# Fitting a minibinder to the strands and loops of a DUF985 protein

An arginine, long and positively charged, stood out among the largely hydrophobic strand residues of the binding site. It belonged to the target, a DUF985 domain-containing protein from Candidatus Amesbacteria, against which an 80-residue minibinder was varied. All structures and binding effects described here were computed, and none was measured in an experiment.

Target sequence: MGVERGSSPLESFEWEGQVEPVSYVTTENVAPGVRCEVYTFVNDPTTKDLGIIFVEPGHATPRQRVLQGEVTYEGYISGEGVKLEIVRKDGSMVTLLAQSGLAVAVMVGDIMQWRAGANSPLKAFEVCFPPYAEGRYETVE

Starting binder: MKFPVAHRPKSLDELADLIKKKGKVAVEIYDEDKDTYVIALAKLNENGKFDFEITTEDGKNYLLDFEDLPPEELEKLLKQ

Here is the predicted structure of the unmutated complex.
Amino acid sequence: MGVERGSSPLESFEWEGQVEPVSYVTTENVAPGVRCEVYTFVNDPTTKDLGIIFVEPGHATPRQRVLQGEVTYEGYISGEGVKLEIVRKDGSMVTLLAQSGLAVAVMVGDIMQWRAGANSPLKAFEVCFPPYAEGRYETVE
Amino acid sequence: MKFPVAHRPKSLDELADLIKKKGKVAVEIYDEDKDTYVIALAKLNENGKFDFEITTEDGKNYLLDFEDLPPEELEKLLKQ
């Protein structure tokens, strides 16, 4: 019963000081309270893709280890009391708290999880190099 | 710059070079009390010293001024 849409709220995306045109592809239901709007980069569709992650208040993404790809960038867009936690392959931890306009690289072997605030939804982005393919992540405990 | 990617510089000299090239930069700094890295915005103030803006869990931003710390104490923020 899903509806495929050719329209999307984003027609461009600004990150790392560049504005690039994007095209909506689909919305994926990732987990309870978690959805991702998937976009292609119109001028660069095979190098990278864009995901806009939405997490409902009090929810979190699955805790996921990156298994493949050159790099994954994760960035905070909006939400209060939200955070991204990363466990690096070397065991160190990185936390990105609610501060608009920052991003962090997540490498193969790292574990990541976004968490919305108790009373605030989270909006974040993910740029995958190369574009996402099945098997990129595994859920961990 | 919108959505700068955080750096993990290996030294204060590398951090200073990044700031001189880019202005305010996102950087992973080590919080010894929590044994975790947090992401801060770093710049050089008018005295040539590092200022770090850190967002706490309650969503407030704090500017940390380390003008009085010797370089070896500041290097602990980079945890090599």

Each mutant was made from, and compared with, the best design so far, called the reference.

## The N-terminal loop and its neighbors on the target

P4F, in the binder's N-terminal loop, was predicted to be helpful and became the reference. Pro4 had rested against target Leu102 and shared a backbone hydrogen bond with target Ala103. Phe4 lost that packing but extended the backbone pairing to target Gly101, plausibly because it has the amide hydrogen that proline lacks. Binder Met1 and Lys2 let go of target Glu16, while binder Met1 and Thr55 gained backbone hydrogen bonds to target Glu14 and Gln99, respectively.

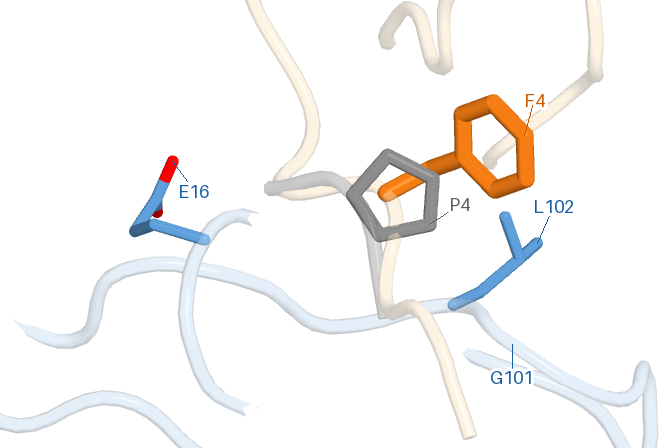
P4F is shown with the old side chain in gray, the new one in orange, and target Glu16, Gly101 and Leu102 in blue. Here and below, any dashes link polar atoms that lie close in one sampled model; the description keeps to bonds found in a majority of the models.

With V5I in the same loop and I39T in the binder's second strand, predicted binding was reduced, and neither was kept. Ile5 retained valine's contacts with target Trp15 and Tyr73 and added Glu16. Thr39 gained backbone pairing with target Thr95, but of the target patch that Ile39 had covered (Val94, Leu96, Leu102 and Val104) it reached only Leu96. Lost hydrophobic packing was a likely cost, although the substitutions were not tested separately.

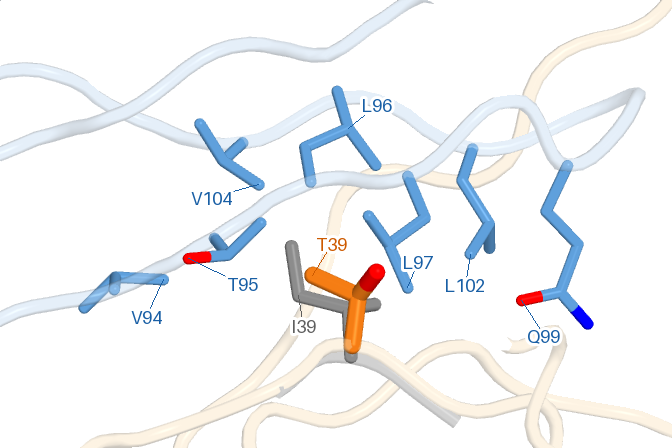
I39T is shown with target Val94, Thr95, Leu96, Leu102 and Val104.

## Charged and hydrophobic neighbors along the target strands

R8H, in the binder's N-terminal loop, was predicted to be deleterious and was dropped. Arg8 had sat near the like charge of target Arg88, so replacing it might have relieved repulsion. However, His8 could not be placed reliably, and the contacts did not explain the loss.

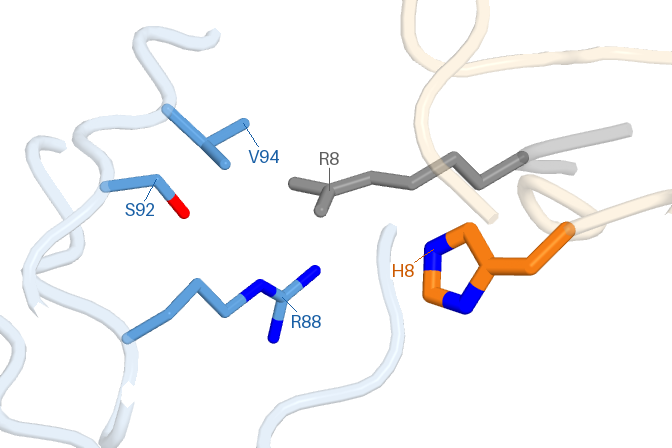
R8H is shown beside target Arg88, Ser92 and Val94.

The L41R mutant was less likely to bind, by the model, so leucine stayed. Arg41, in the binder's second strand, preserved the contact with target Leu102 and added a hydrogen bond to the backbone of target Ser100, while binder Thr55 lost its backbone bond to target Gln99. The new bond may not have repaid the cost of holding a charge beside a hydrophobic side chain.

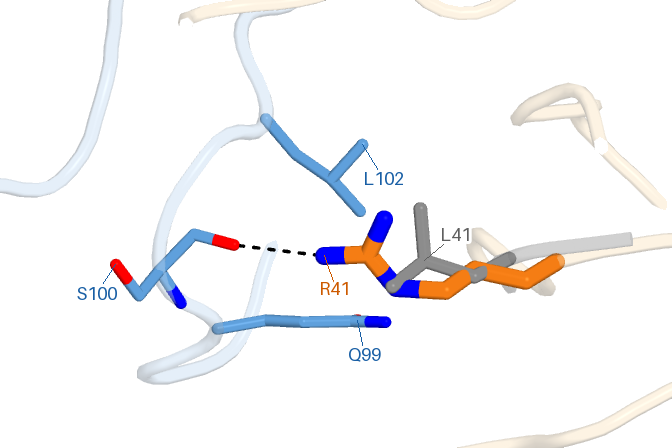
L41R is shown with target Gln99, Ser100 and Leu102.

Together, E28I and T36F were predicted to be severely damaging and were discarded. Glu28, in the binder's first strand, had formed a salt bridge with target Arg88 and leaned on target Val94. Thr36, in its second strand, had touched target Met93 and hydrogen-bonded to that residue's backbone. Neither replacement had a trustworthy modeled position. Hydrophobic side chains cannot supply those polar interactions, so either substitution could have been responsible.

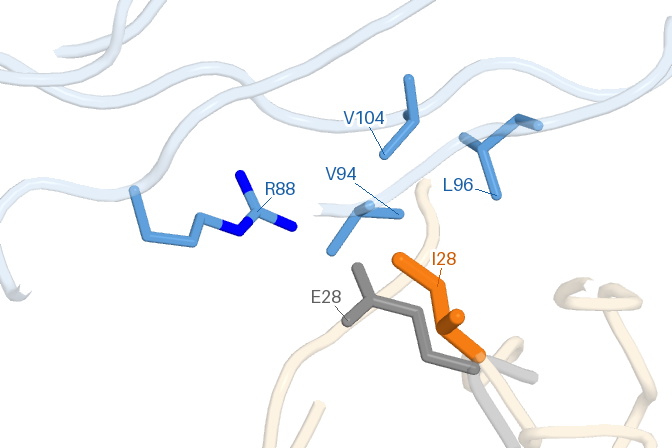
E28I is shown among target Arg88, Val94, Leu96 and Val104.

## The binder's acidic positions

E57V, in the loop after the binder's third strand, was predicted to be harmful and was not retained. Glu57 had formed a salt bridge with target Lys83 in the starting model, but in the reference it simply lay against target Leu97, as did Val57. Binder Phe4 gained contact with target Leu102, and binder Thr55 lost its backbone bond to target Gln99. These small shifts gave no clear explanation.

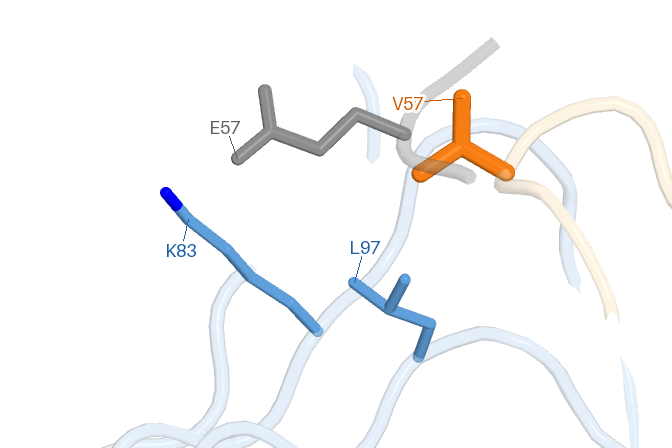
E57V is shown with target Lys83 and Leu97.

Combining R8Q with E28D sharply reduced predicted binding, and the reference stood. Both original binder residues had been close to target Arg88, whereas the placement of both new ones was uncertain. Aspartate keeps the negative charge but is one carbon shorter, so the salt bridge may have needed glutamate's reach. A contribution from Gln8 could not be excluded.

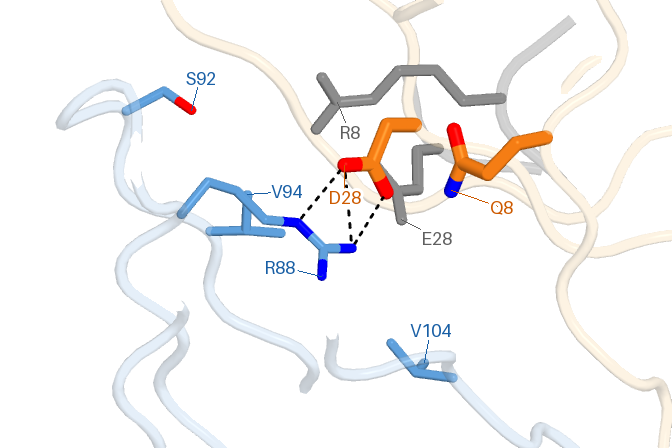
E28D and R8Q are shown with target Arg88, Ser92, Val94 and Val104.

A mutant carrying K2T and E28W was much less likely to bind, by the model, and was set aside. Binder Lys2 had made a backbone hydrogen bond to target Glu14, and the model settled on no position for Thr2 or Trp28. Trading the charged partner of target Arg88 for a bulky neutral ring was a plausible cause, though it was not isolated.

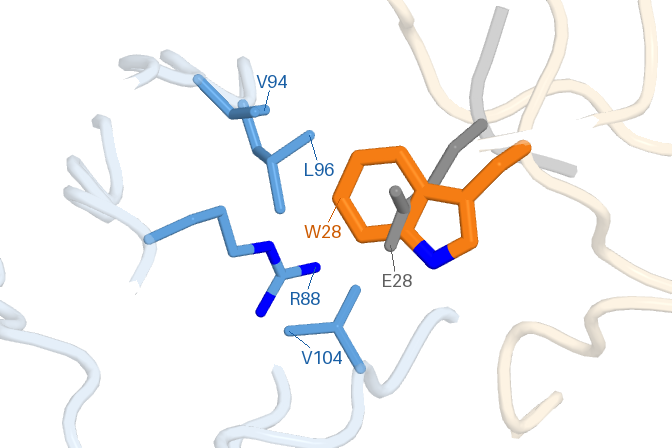
E28W is shown beside target Arg88, Val94, Leu96 and Val104.

E57S was predicted to be highly beneficial and joined P4F in the reference. Where Glu57 had only touched target Leu97, Ser57 hydrogen-bonded to target Tyr76 and Glu80, nestled against Tyr76 and Ala98, and paired its backbone with that of Ala98. A small hydroxyl-bearing side chain apparently fitted where glutamate was too long and valine could offer no hydrogen bond.

The pose adjusted elsewhere too. Binder Thr36 gained a hydrogen bond to target Thr95, and binder Phe4 met target Leu102. A backbone bond to target Gln99 passed from binder Thr55 to Ile39, which lost touch with target Val94 and Val104.

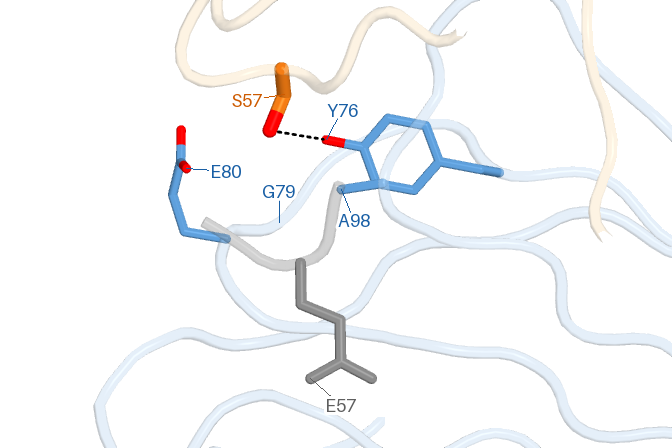
E57S is shown with target Tyr76, Gly79, Glu80 and Ala98, with the old binder laid onto the new pose.

## The paired strands and the C-terminus

After T36V, predicted binding was greatly reduced, so threonine stayed. Valine has nearly the same shape and still touched target Met93, but the hydrogen bonds to the Met93 backbone and to target Thr95 disappeared, which pointed to the hydroxyl as the important feature. Binder Thr56 also lost contact with target Leu97. Renewed packing of binder Ile39 against target Val94 and Val104 evidently did not compensate.

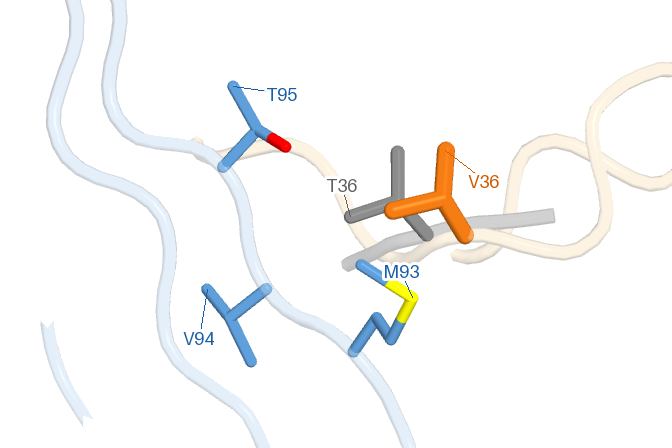
T36V is shown against target Met93, Val94 and Thr95.

Y37W, one step along the binder's second strand, was predicted to be strongly deleterious and was rejected. Tyr37 had paired its backbone with target Met93 and Thr95 while lying over target Ser92 and Val94. Trp37 could not be located with confidence, so a poor fit of its larger ring was only a conjecture.

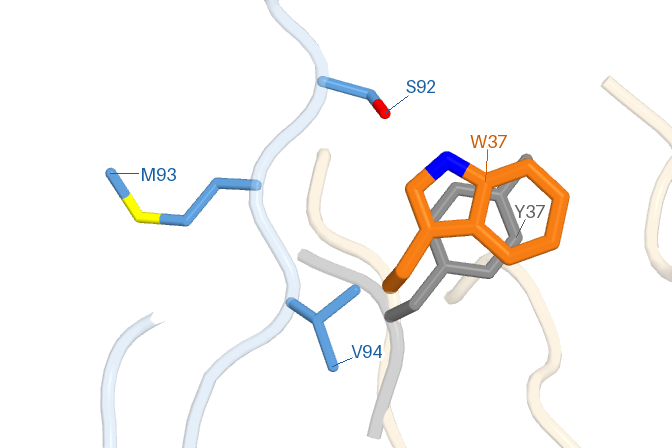
Y37W is shown with target Ser92, Met93 and Val94.

At the binder's C-terminus, Q80N was predicted to be neutral and was not adopted. Gln80 had only grazed target Arg88, Asp90, Ser92 and Val94, and Asn80 brushed Asp90 and Ser92. Shortening such a peripheral amide presumably changed little.

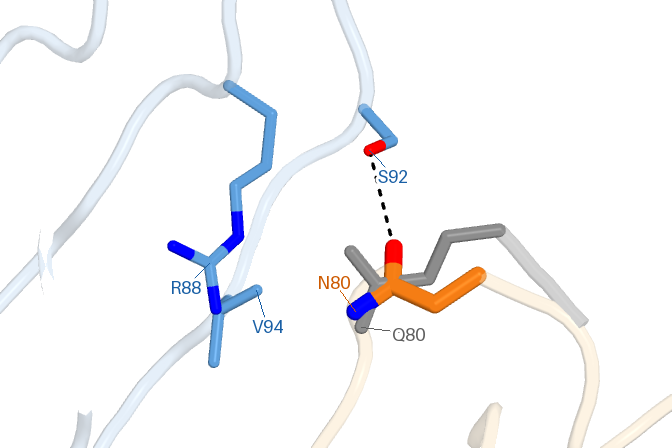
Q80N is shown near target Arg88, Ser92 and Val94.

## The hydrophobic surface around target Leu102

The pairing of F3W with L41M was predicted to be advantageous, and both entered the reference. In the binder's N-terminal loop, Phe3 had contacted target Gly101 and Phe125. Trp3 kept these, spread onto target Tyr76, Ile77 and Leu102, and hydrogen-bonded to the backbone of target Glu14. Binder Met41 only skimmed target Leu102, where leucine had packed, and binder Ile39 regained target Val104. The indole's broad surface and hydrogen-bond donor offered a plausible explanation, but neither substitution was tested alone.

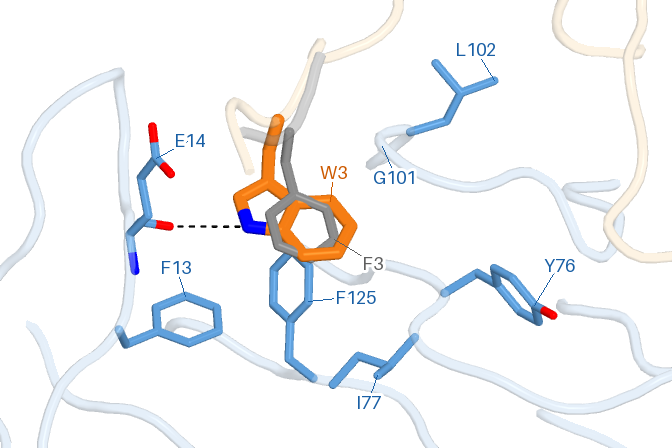
F3W is shown among target Glu14, Tyr76, Ile77, Gly101, Leu102 and Phe125.

## Around target Arg88 and Val94

R8H with E28P was predicted to be very harmful, and the pair was dropped. Neither new binder residue was modeled reliably, leaving no clear counterpart to the old arrangement around target Arg88. R8H alone had cost less on an earlier reference, which suggested an added penalty from proline, a residue that cannot form the salt bridge and often disrupts strands.

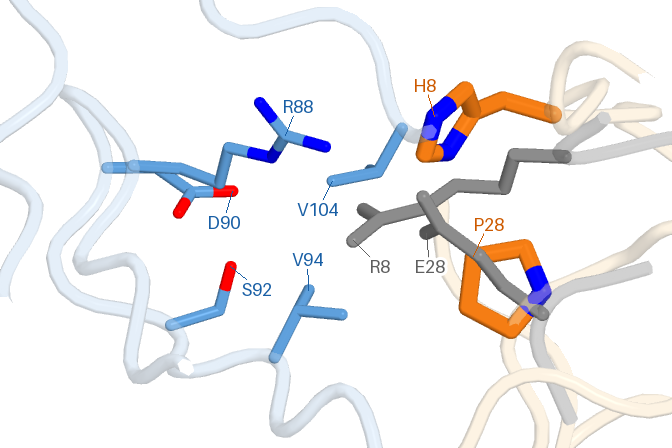
E28P and R8H are shown with target Arg88, Asp90, Ser92, Val94 and Val104.

Y37V left the binder far less likely to bind, by the model, and was not kept. The position of Val37 was uncertain. Valine generally suits strands, but it may have been too small to cover target Ser92 and Val94 as tyrosine had.

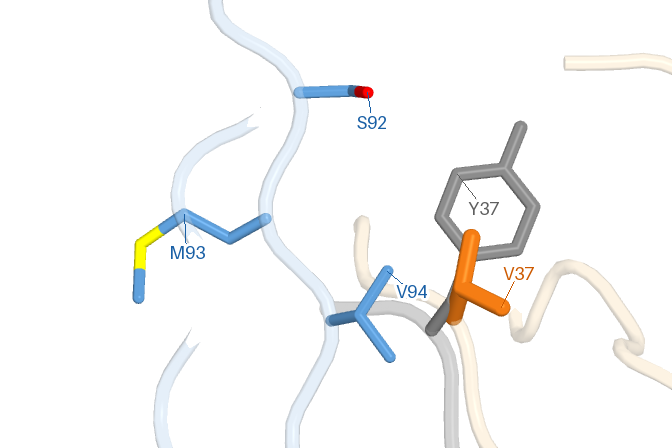
Y37V is shown beside target Ser92, Met93 and Val94.

When Y37W was made on the reference containing Trp3 and Met41, predicted binding was greatly reduced, and tyrosine stayed. Trp37 maintained the backbone pairing and the contact with target Val94, but lay against target Met93 instead of Ser92. Binder Thr36 lost its own packing against Met93 and its hydrogen bond to target Thr95, although binder Met41 settled onto target Leu102. The larger ring seemed to fit only at its neighbor's expense.

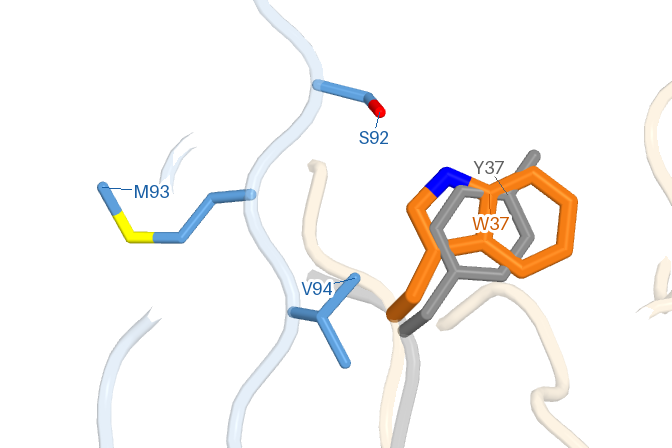
Y37W is shown against target Ser92, Met93 and Val94.

## The whole interface

The best design carried F3W, P4F, L41M and E57S. Its predicted binding was much improved over the start, and its interface was modeled with confidence.

Final binder: MKWFVAHRPKSLDELADLIKKKGKVAVEIYDEDKDTYVIAMAKLNENGKFDFEITTSDGKNYLLDFEDLPPEELEKLLKQ

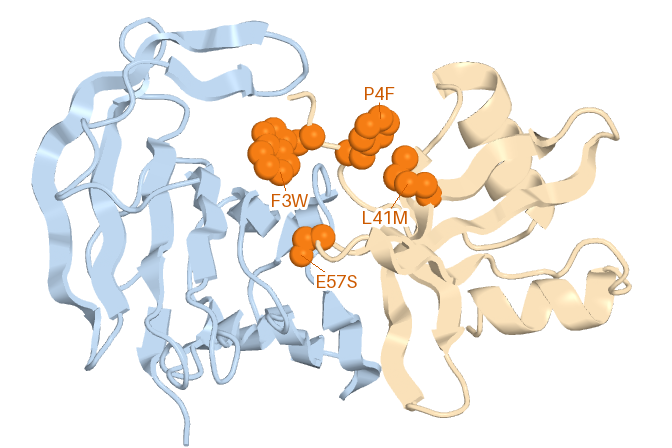
The final complex is shown with the target in pale blue, the binder in pale orange, and the side chains that differ from the start as orange spheres.

The predictions favored a binder that paired its backbone with the target's at Met93 and Thr95, at Ala98, and at Gly101 and Ala103. In the binder's N-terminal loop, they preferred phenylalanine to proline at position 4, probably for its free backbone amide, and tryptophan at position 3, at least alongside Met41. Binder position 57 did best with a small hydrogen-bonding serine facing target Tyr76. Along the binder's second strand, the favored features were the hydroxyl of Thr36, the ring of Tyr37 and, less certainly, the hydrophobic bulk of Ile39. Binder Glu28 also appeared worth keeping opposite target Arg88, since every mutant that replaced it fared much worse, although each carried a second substitution.

On the binder, the models argued against histidine at position 8, a nonpolar side chain at 36, a smaller or larger one at 37, arginine at 41 and valine at 57.